# Fitting a minibinder to a nucleotidyl transferase domain

A surface that mixes charged and oily side chains poses a chemical problem: a binder gains by covering the oily ones, but pays for stripping water from any charge it leaves unpaired. This site, on the polymerase nucleotidyl transferase domain-containing protein of *Caenispirillum salinarum*, presented such a mixture across helices, strands and loops.

Target sequence: MDVVRERQVAARRARAVAAARAIAAEHAALGIETWVFGSLVSGRFGVASDLDLAVRCPHARKYAIESRAQEIAGDIPVEIAYLDELREPWTSRILSEMVDAASLR

Starting minibinder, 88 residues: MSENEKKLKYLKTVLVHLREKLARRPGIKGVEEFRRMIEALRRKIEKAEKLEDEEEKAKVLEEAFDLKDKIKEEFRYTVLEEEEEEEQ

Co-folded model of the target and the binder:
């Protein structure tokens, strides 16, 4: 039972990493900067974790960004922090934590 | 699938996720207000789904997206505030 749960968490994490990379690649083609933060970066990604992304995106594109990211991530909830809309202390916390999706192992 | 149908599908997914987030924090400050806002979001989604006029449907969907953003923002800052209080 523990081995099965560990495999499920590892598989879920792998899907989240793949999704983050795919989302970042699509965003780059549109000129939208994207980074990853939260538990996927800290190593505490589990069965209930969200895929946390930080983006720089015009207001008019937010629905399309969120909808497409969620399609790519499947059943993993995507949470997007829009860097130009954040207030402190969230801005500083996210800027200090975030990494490029390509750097995820 | 029409643009409005895509928006409805996405909002329904978000509604599920918001319910799950709140369920994981039943003691969050303002939990009853979060419950009311999430129910209001559900009702807006239902209203938009039942409307036949695409222009009226789009207007209600815009209201639903604004409400969704408000819920997520308030939840985020409430969680941050509680974390700061725990660190005292």
């Amino acid at each position: 039972m523990d081995v099965v749960r560990e495999r499920q968490v590892a598989a879920r994490r792998a899907r989240a990493v793949a999704a983050a990379r795919a989302i970042a690649a699509e965003h780059a083609a549109l000129g939208i900067e994207t980074w990853v933060f939260g538990s996927l970066v800290s190593g505490r990604f589990g069965v209930a974790s969200d895929l946390d992304l930080a983006v720089r995106c015009p207001h008019a594109r937010k629905y399309a960004i969120e909808s497409r990211a969620q399609e790519i991530a499947g059943d993993i909830p995507v949470e997007i922090a829009y860097l130009d809309e954040l207030r402190e202390p969230w801005t500083s916390r996210i800027l200090s934590e975030m990494v490029d999706a390509a750097s995820l192992r | 699938m029409s643009e409005n149908e895509k928006k409805l599908k996405y909002l329904k997914t978000v509604l599920v996720h918001l319910r799950e987030k709140l369920a994981r924090r039943p003691g969050i400050k303002g939990v009853e207000e979060f419950r009311r806002m999430i129910e209001a979001l559900r009702r807006k989604i239902e209203k938009a789904e039942k409307l036949e006029d695409e222009e009226e449907k789009a207007k209600v969907l815009e209201e639903a997206f604004d409400l969704k953003d408000k819920i997520k923002e308030e939840f985020r800052y409430t969680v941050l505030e509680e974390e700061e209080e725990e660190e005292q």

All structures and binding changes were computed, not measured in the lab. Each design was made from the best one so far, called the parent, and compared with it.

## His17Leu and Arg76Tyr

Predicted binding under His17Leu and Arg76Tyr was greatly impaired. On binder helix 1, His17 had rested against target Gln70 and Pro77, whereas leucine reached only the proline. On helix 3, Arg76 had lain against target Trp90, whereas tyrosine merely grazed target Phe37. Either loss could have been responsible, and both mutations were dropped.

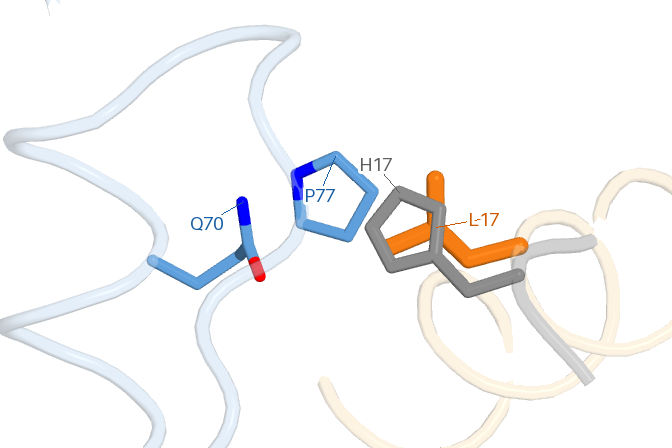
His17Leu, with the old side chain gray, the new one orange, and target Gln70 and Pro77 blue. Dashes in these pictures mark polar contacts in a single prediction; the text goes by what most predictions agree on, which may be fewer bonds.

## Glu84Gly

Under Glu84Gly, modelled binding was essentially unaffected. Glu84, late in helix 3, had only brushed target Pro89 and Arg93, so little seemed lost when glycine made no lasting contact. The parent stayed.

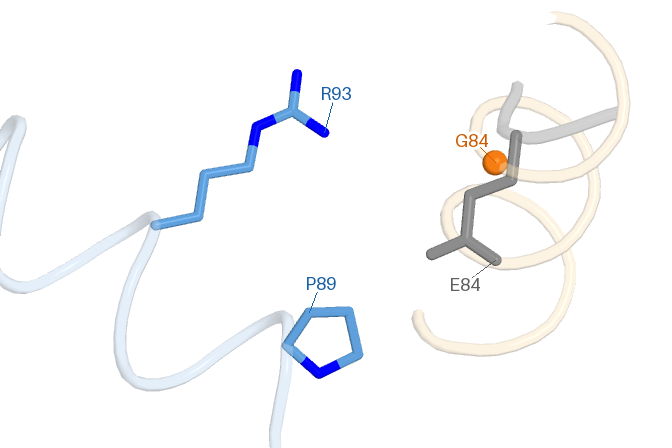
Glu84Gly with target Pro89 and Arg93.

## Tyr77Gln and Glu84Lys

Versus the parent, Tyr77Gln with Glu84Lys was predicted to bind about equally well. Tyr77 on helix 3 had leaned on target Arg87 and Trp90 and hydrogen-bonded to the arginine's backbone. Glutamine lost the packing but still bonded to Arg87, which perhaps cushioned the change. Lys84 found no stable partner, and neither mutation was kept.

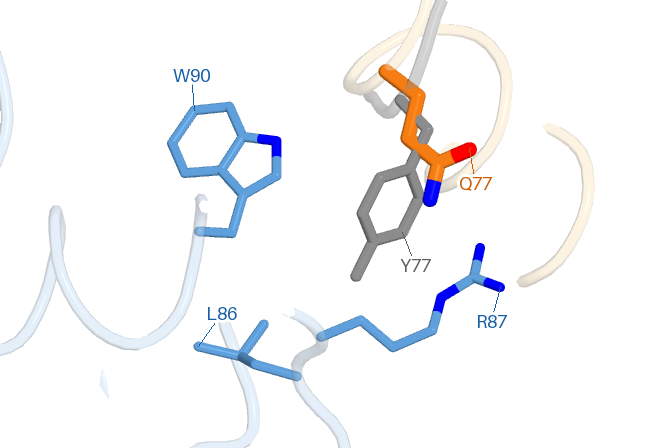
Tyr77Gln with target Leu86, Arg87 and Trp90.

## Glu52Lys and Asp69Ile

Computed binding under Glu52Lys and Asp69Ile was improved, and both entered the parent. Loop position 52 had no lasting target contact before or after. Asp69 on helix 3 had formed a salt bridge with target Lys62 but sat near the like charge of target Glu66. Isoleucine lightly touched both, along with target His59. Nearby, binder Phe65 settled against target Lys62 and Glu66, and binder Asp66 gained a hydrogen bond to His59. Relief of repulsion was a plausible cause, though neither mutation was tested alone.

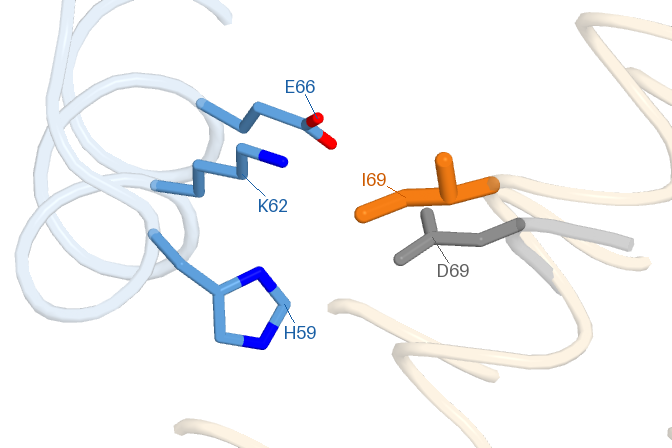
Asp69Ile with target His59, Lys62 and Glu66.

## Tyr10Ser

Under Tyr10Ser, predicted binding was far worse. Tyr10 on helix 1 had spread across Tyr63, Glu66, Ser67 and Gln70 of a target helix, hydrogen-bonding to Glu66. Serine, apparently too short, held none of these contacts. The binder also lost the links from Asp66 to target His59 and from Glu83 to target Arg93. Tyrosine was retained.

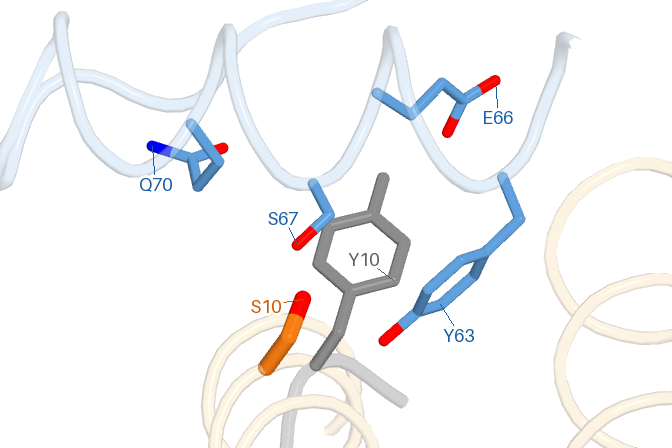
Tyr10Ser with target Tyr63, Glu66, Ser67 and Gln70.

## Tyr10Lys and Ile69His

Compared with the parent, Tyr10Lys with Ile69His was expected to bind far worse and was discarded. The binder could not be placed reliably, so no new contacts could be read. Losing the Tyr10 ring was a likely cause, given the serine result, but His69 may have contributed.

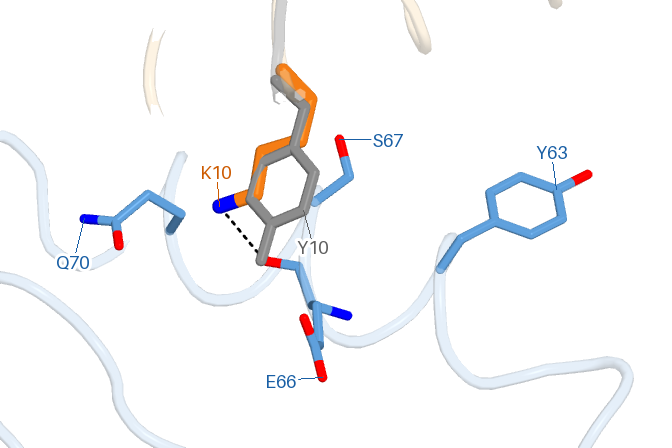
Tyr10Lys with target Tyr63, Glu66, Ser67 and Gln70.

## Glu84Ala

Modelled binding under Glu84Ala was preserved. In this parent, Glu84 formed a salt bridge with target Arg93, which alanine only skimmed. The pair may have been worth little because water competes well for exposed charges. The parent was unchanged.

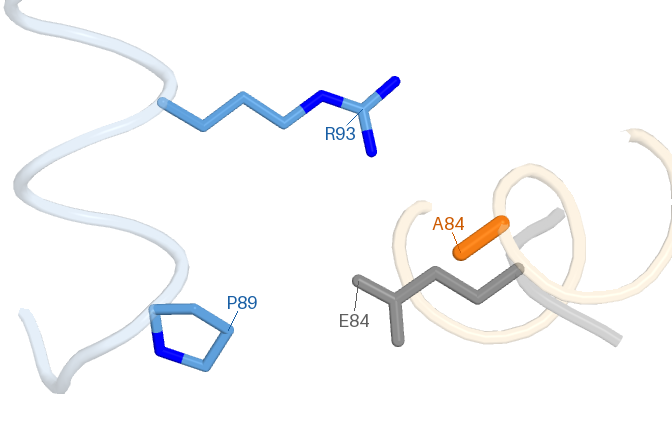
Glu84Ala with target Pro89 and Arg93.

## Phe65Tyr

Under Phe65Tyr, computed binding was worse, so phenylalanine stayed. The ring still covered target Lys62, Tyr63 and Glu66, its new hydroxyl bonded to Glu66, and helix 1 gained some packing. However, binder Asp66 lost its bond to target His59. That loss, or the cost of dehydrating the hydroxyl, may have outweighed the gains.

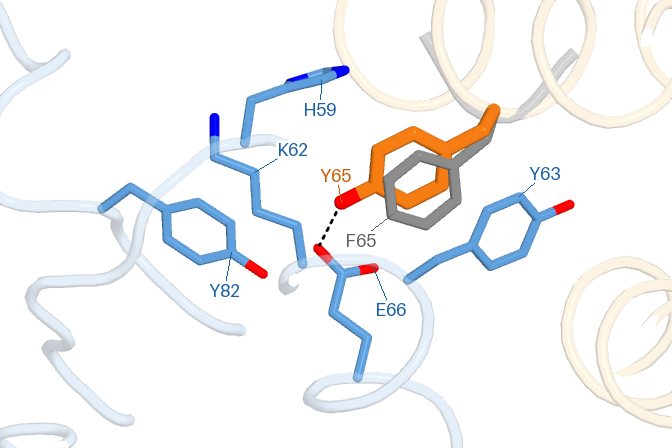
Phe65Tyr with target His59, Lys62, Tyr63 and Glu66.

## Leu80Phe

Versus the parent, Leu80Phe was predicted to bind better and was carried forward. Leu80 on helix 3 had contacted target Pro89, Trp90 and Arg93. Phenylalanine exchanged Pro89 for target Ile94 and added a backbone hydrogen bond to Arg93. Binder Tyr77 also reached target Leu86, and binder Glu84 reached Trp90. The larger ring probably filled this hydrophobic patch more completely.

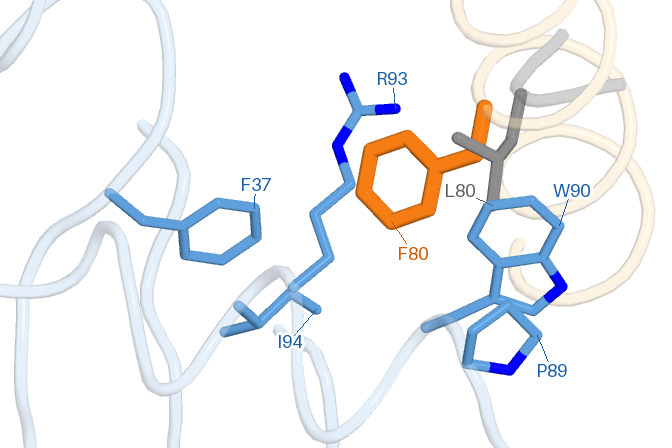
Leu80Phe with target Pro89, Trp90, Arg93 and Ile94.

## Lys68Arg and Phe80Asn

Predicted binding under Lys68Arg and Phe80Asn was severely impaired. Arg68 on helix 3 kept lysine's salt bridge to target Glu66 and added one to target Glu79, while binder Lys72 switched from Glu79 to Glu66. The small, polar Asn80 held target Trp90 but lost Arg93 and Ile94. Uncovering that patch seemed the likelier cause, although the effects were not separated. Both mutations were dropped.

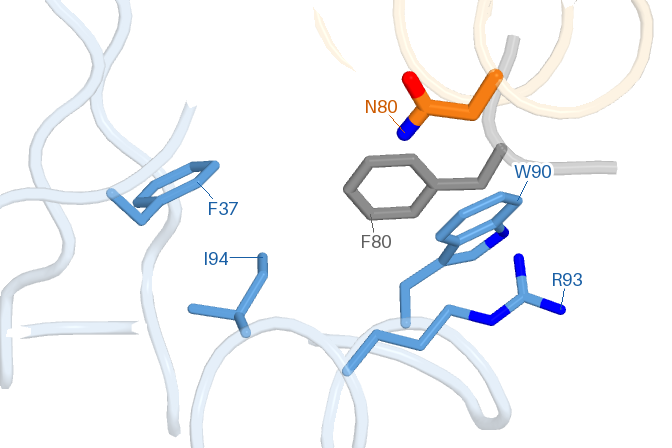
Phe80Asn with target Trp90, Arg93 and Ile94.

## Lys21Tyr and Phe65Gln

Under Lys21Tyr and Phe65Gln, modelled binding was far worse. On helix 1, Tyr21 replaced a salt bridge to target Asp50 with hydrogen bonds to target Asp50 and Glu79, and lay against both and Pro77. Gln65 only grazed target Tyr63 and Glu66, where the ring had fitted closely. Either the lost charge pair or the lost ring could have mattered, and the parent stood.

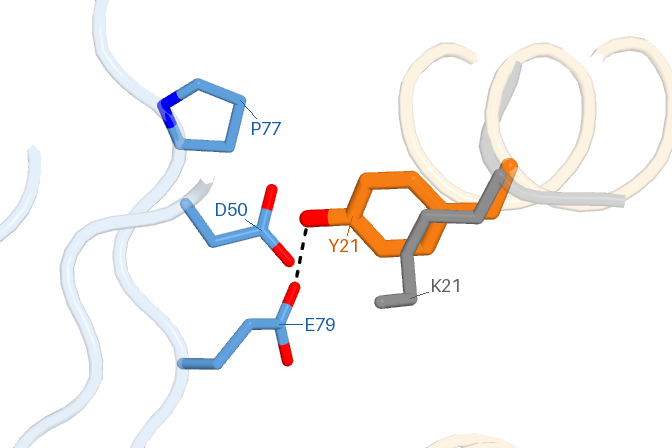
Lys21Tyr with target Asp50, Pro77 and Glu79.

## Phe65Tyr and Glu84Asp

Against the parent, Phe65Tyr with Glu84Asp was expected to bind far worse and was set aside. Tyr65 again bonded to target Glu66, and binder Asp66 again lost target His59. The shorter Asp84 kept the bridge to target Arg93 but no longer reached Trp90, possibly adding to the penalty seen with tyrosine alone.

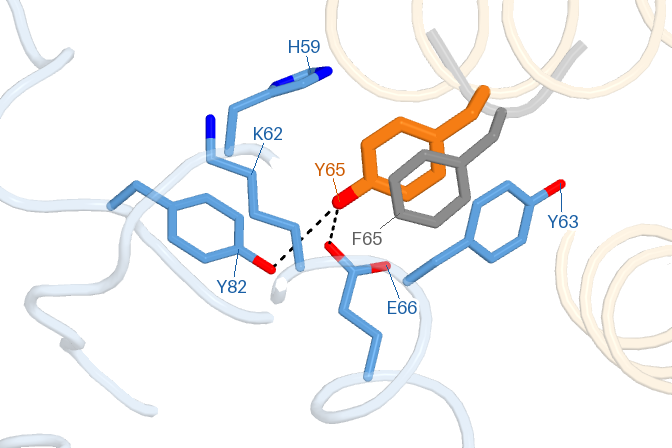
Phe65Tyr with target His59, Lys62, Tyr63 and Glu66.

## Lys7Met

Computed binding under Lys7Met was impaired. On helix 1, methionine still lay against target Tyr63 but lacked the backbone hydrogen bond seen with lysine, and binder Tyr10 slipped off Tyr63. New salt bridges to target Glu79 apparently did not compensate, so lysine stayed.

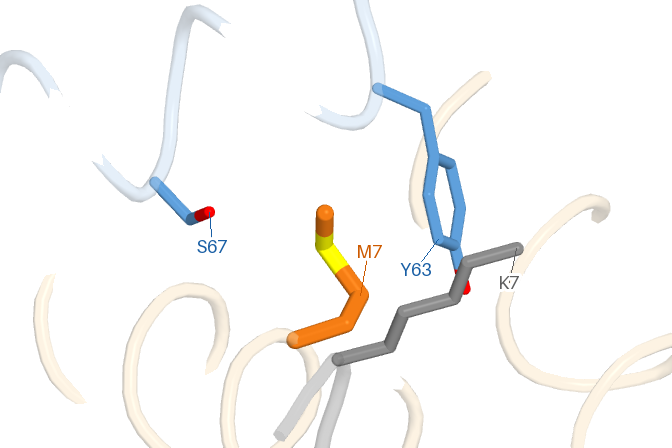
Lys7Met with target Tyr63 and Ser67.

## Lys7Thr and Tyr77Leu

Under Lys7Thr and Tyr77Leu, predicted binding was far worse. Thr7 touched target Tyr63, with the same losses there as methionine. Leu77 gave up target Leu86 and the bond to the Arg87 backbone, and scarcely met Arg87 or Trp90. Binder Phe80 also lost target Ile94. Both ends of the interface seemed to loosen, and neither mutation was kept.

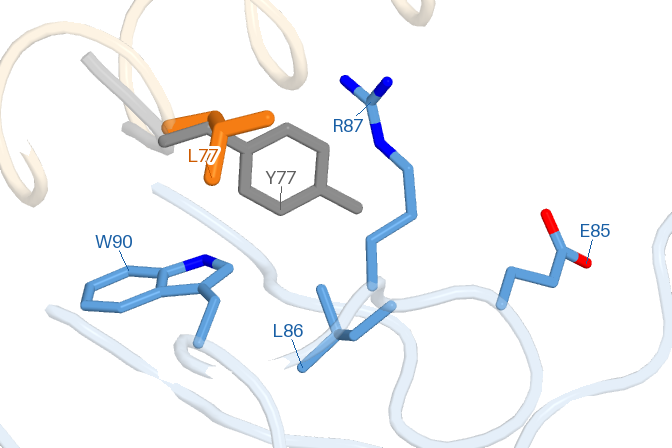
Tyr77Leu with target Leu86, Arg87 and Trp90.

## Glu73Ser

Versus the parent, Glu73Ser was modelled to bind about equally well and was not adopted. Glu73 on helix 3 had sat near the like charge of target Glu85, while serine made no persistent contact. Removing that repulsion alone appeared to offer little.

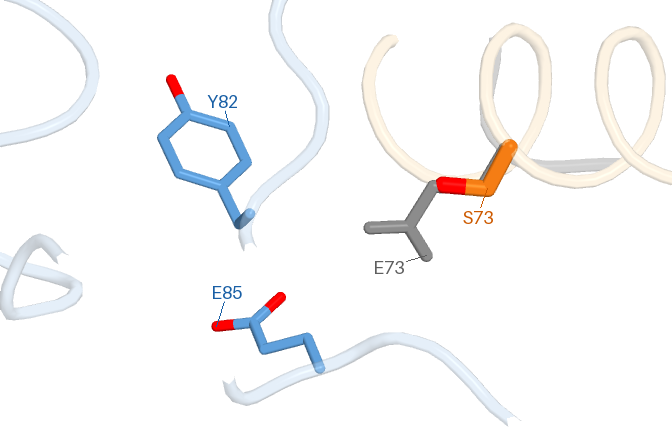
Glu73Ser with target Tyr82 and Glu85.

## Glu73Arg and Arg76Met

Predicted binding under Glu73Arg and Arg76Met was improved, and both joined the parent. Arg73 removed the negative charge near target Glu85 and lay against target Leu86. Arg76 had touched target Ala81 and bonded to the backbone of target Ile80, whereas methionine nestled against target Leu86 and Ile94. Since charge removal alone had done little, added nonpolar contact was a reasonable explanation, with each mutation's share unknown.

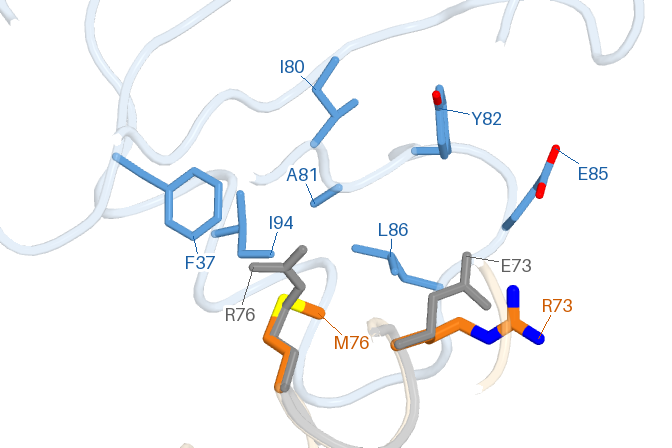
Arg76Met and Glu73Arg with target Ile80, Ala81, Glu85, Leu86 and Ile94.

## Tyr10Phe and Glu87Ala

Under Tyr10Phe and Glu87Ala, computed binding was essentially unaffected. Phe10 still covered target Tyr63, Glu66 and Ser67, though it lost Gln70 and the hydrogen bond to Glu66. Binder position 87, at the end of helix 3, engaged the target in neither form. The ring at position 10 thus seemed to matter more than its hydroxyl. The parent was retained.

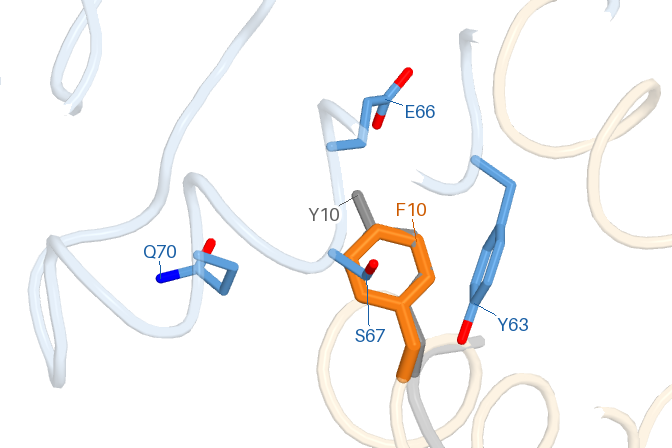
Tyr10Phe with target Tyr63, Glu66, Ser67 and Gln70.

## What the predictions favored

The best design carried Glu52Lys, Asp69Ile, Glu73Arg, Arg76Met and Leu80Phe. It was predicted to bind far better than the start, with a confidently modelled interface.

Final sequence: MSENEKKLKYLKTVLVHLREKLARRPGIKGVEEFRRMIEALRRKIEKAEKLKDEEEKAKVLEEAFDLKIKIKREFMYTVFEEEEEEEQ

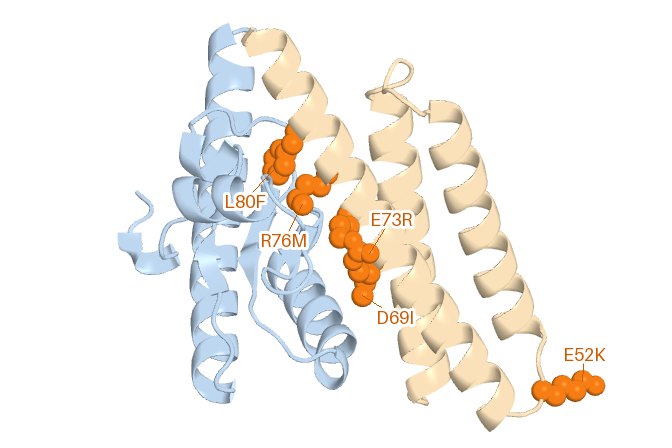
The final complex, with the target pale blue, the binder pale orange and the mutated side chains as orange spheres.

The predictions favored a binder that covered two patches. Against the target helix bearing Tyr63 and Glu66, they preferred an aromatic ring at binder position 10, phenylalanine at 65 and lysine at 7, probably helped by an uncharged residue at 69. Against target Leu86, Trp90 and Ile94, they preferred phenylalanine at 80 and the pairing of Arg73 with Met76, alongside a residue at 77 able to hydrogen-bond to target Arg87. Binder Lys21, Lys68 and Lys72 paired with target Asp50, Glu66 and Glu79, respectively, though none was tested alone.

The predictions argued against serine at binder position 10, tyrosine at 65 and methionine at 7. Less directly, they disfavored polar replacements for the rings at 65 and 80, and leucine at 77. Position 84 tolerated several substitutions, at least before it met target Trp90. Extra hydrogen bonds or salt bridges did not rescue designs that gave up aromatic packing on either patch.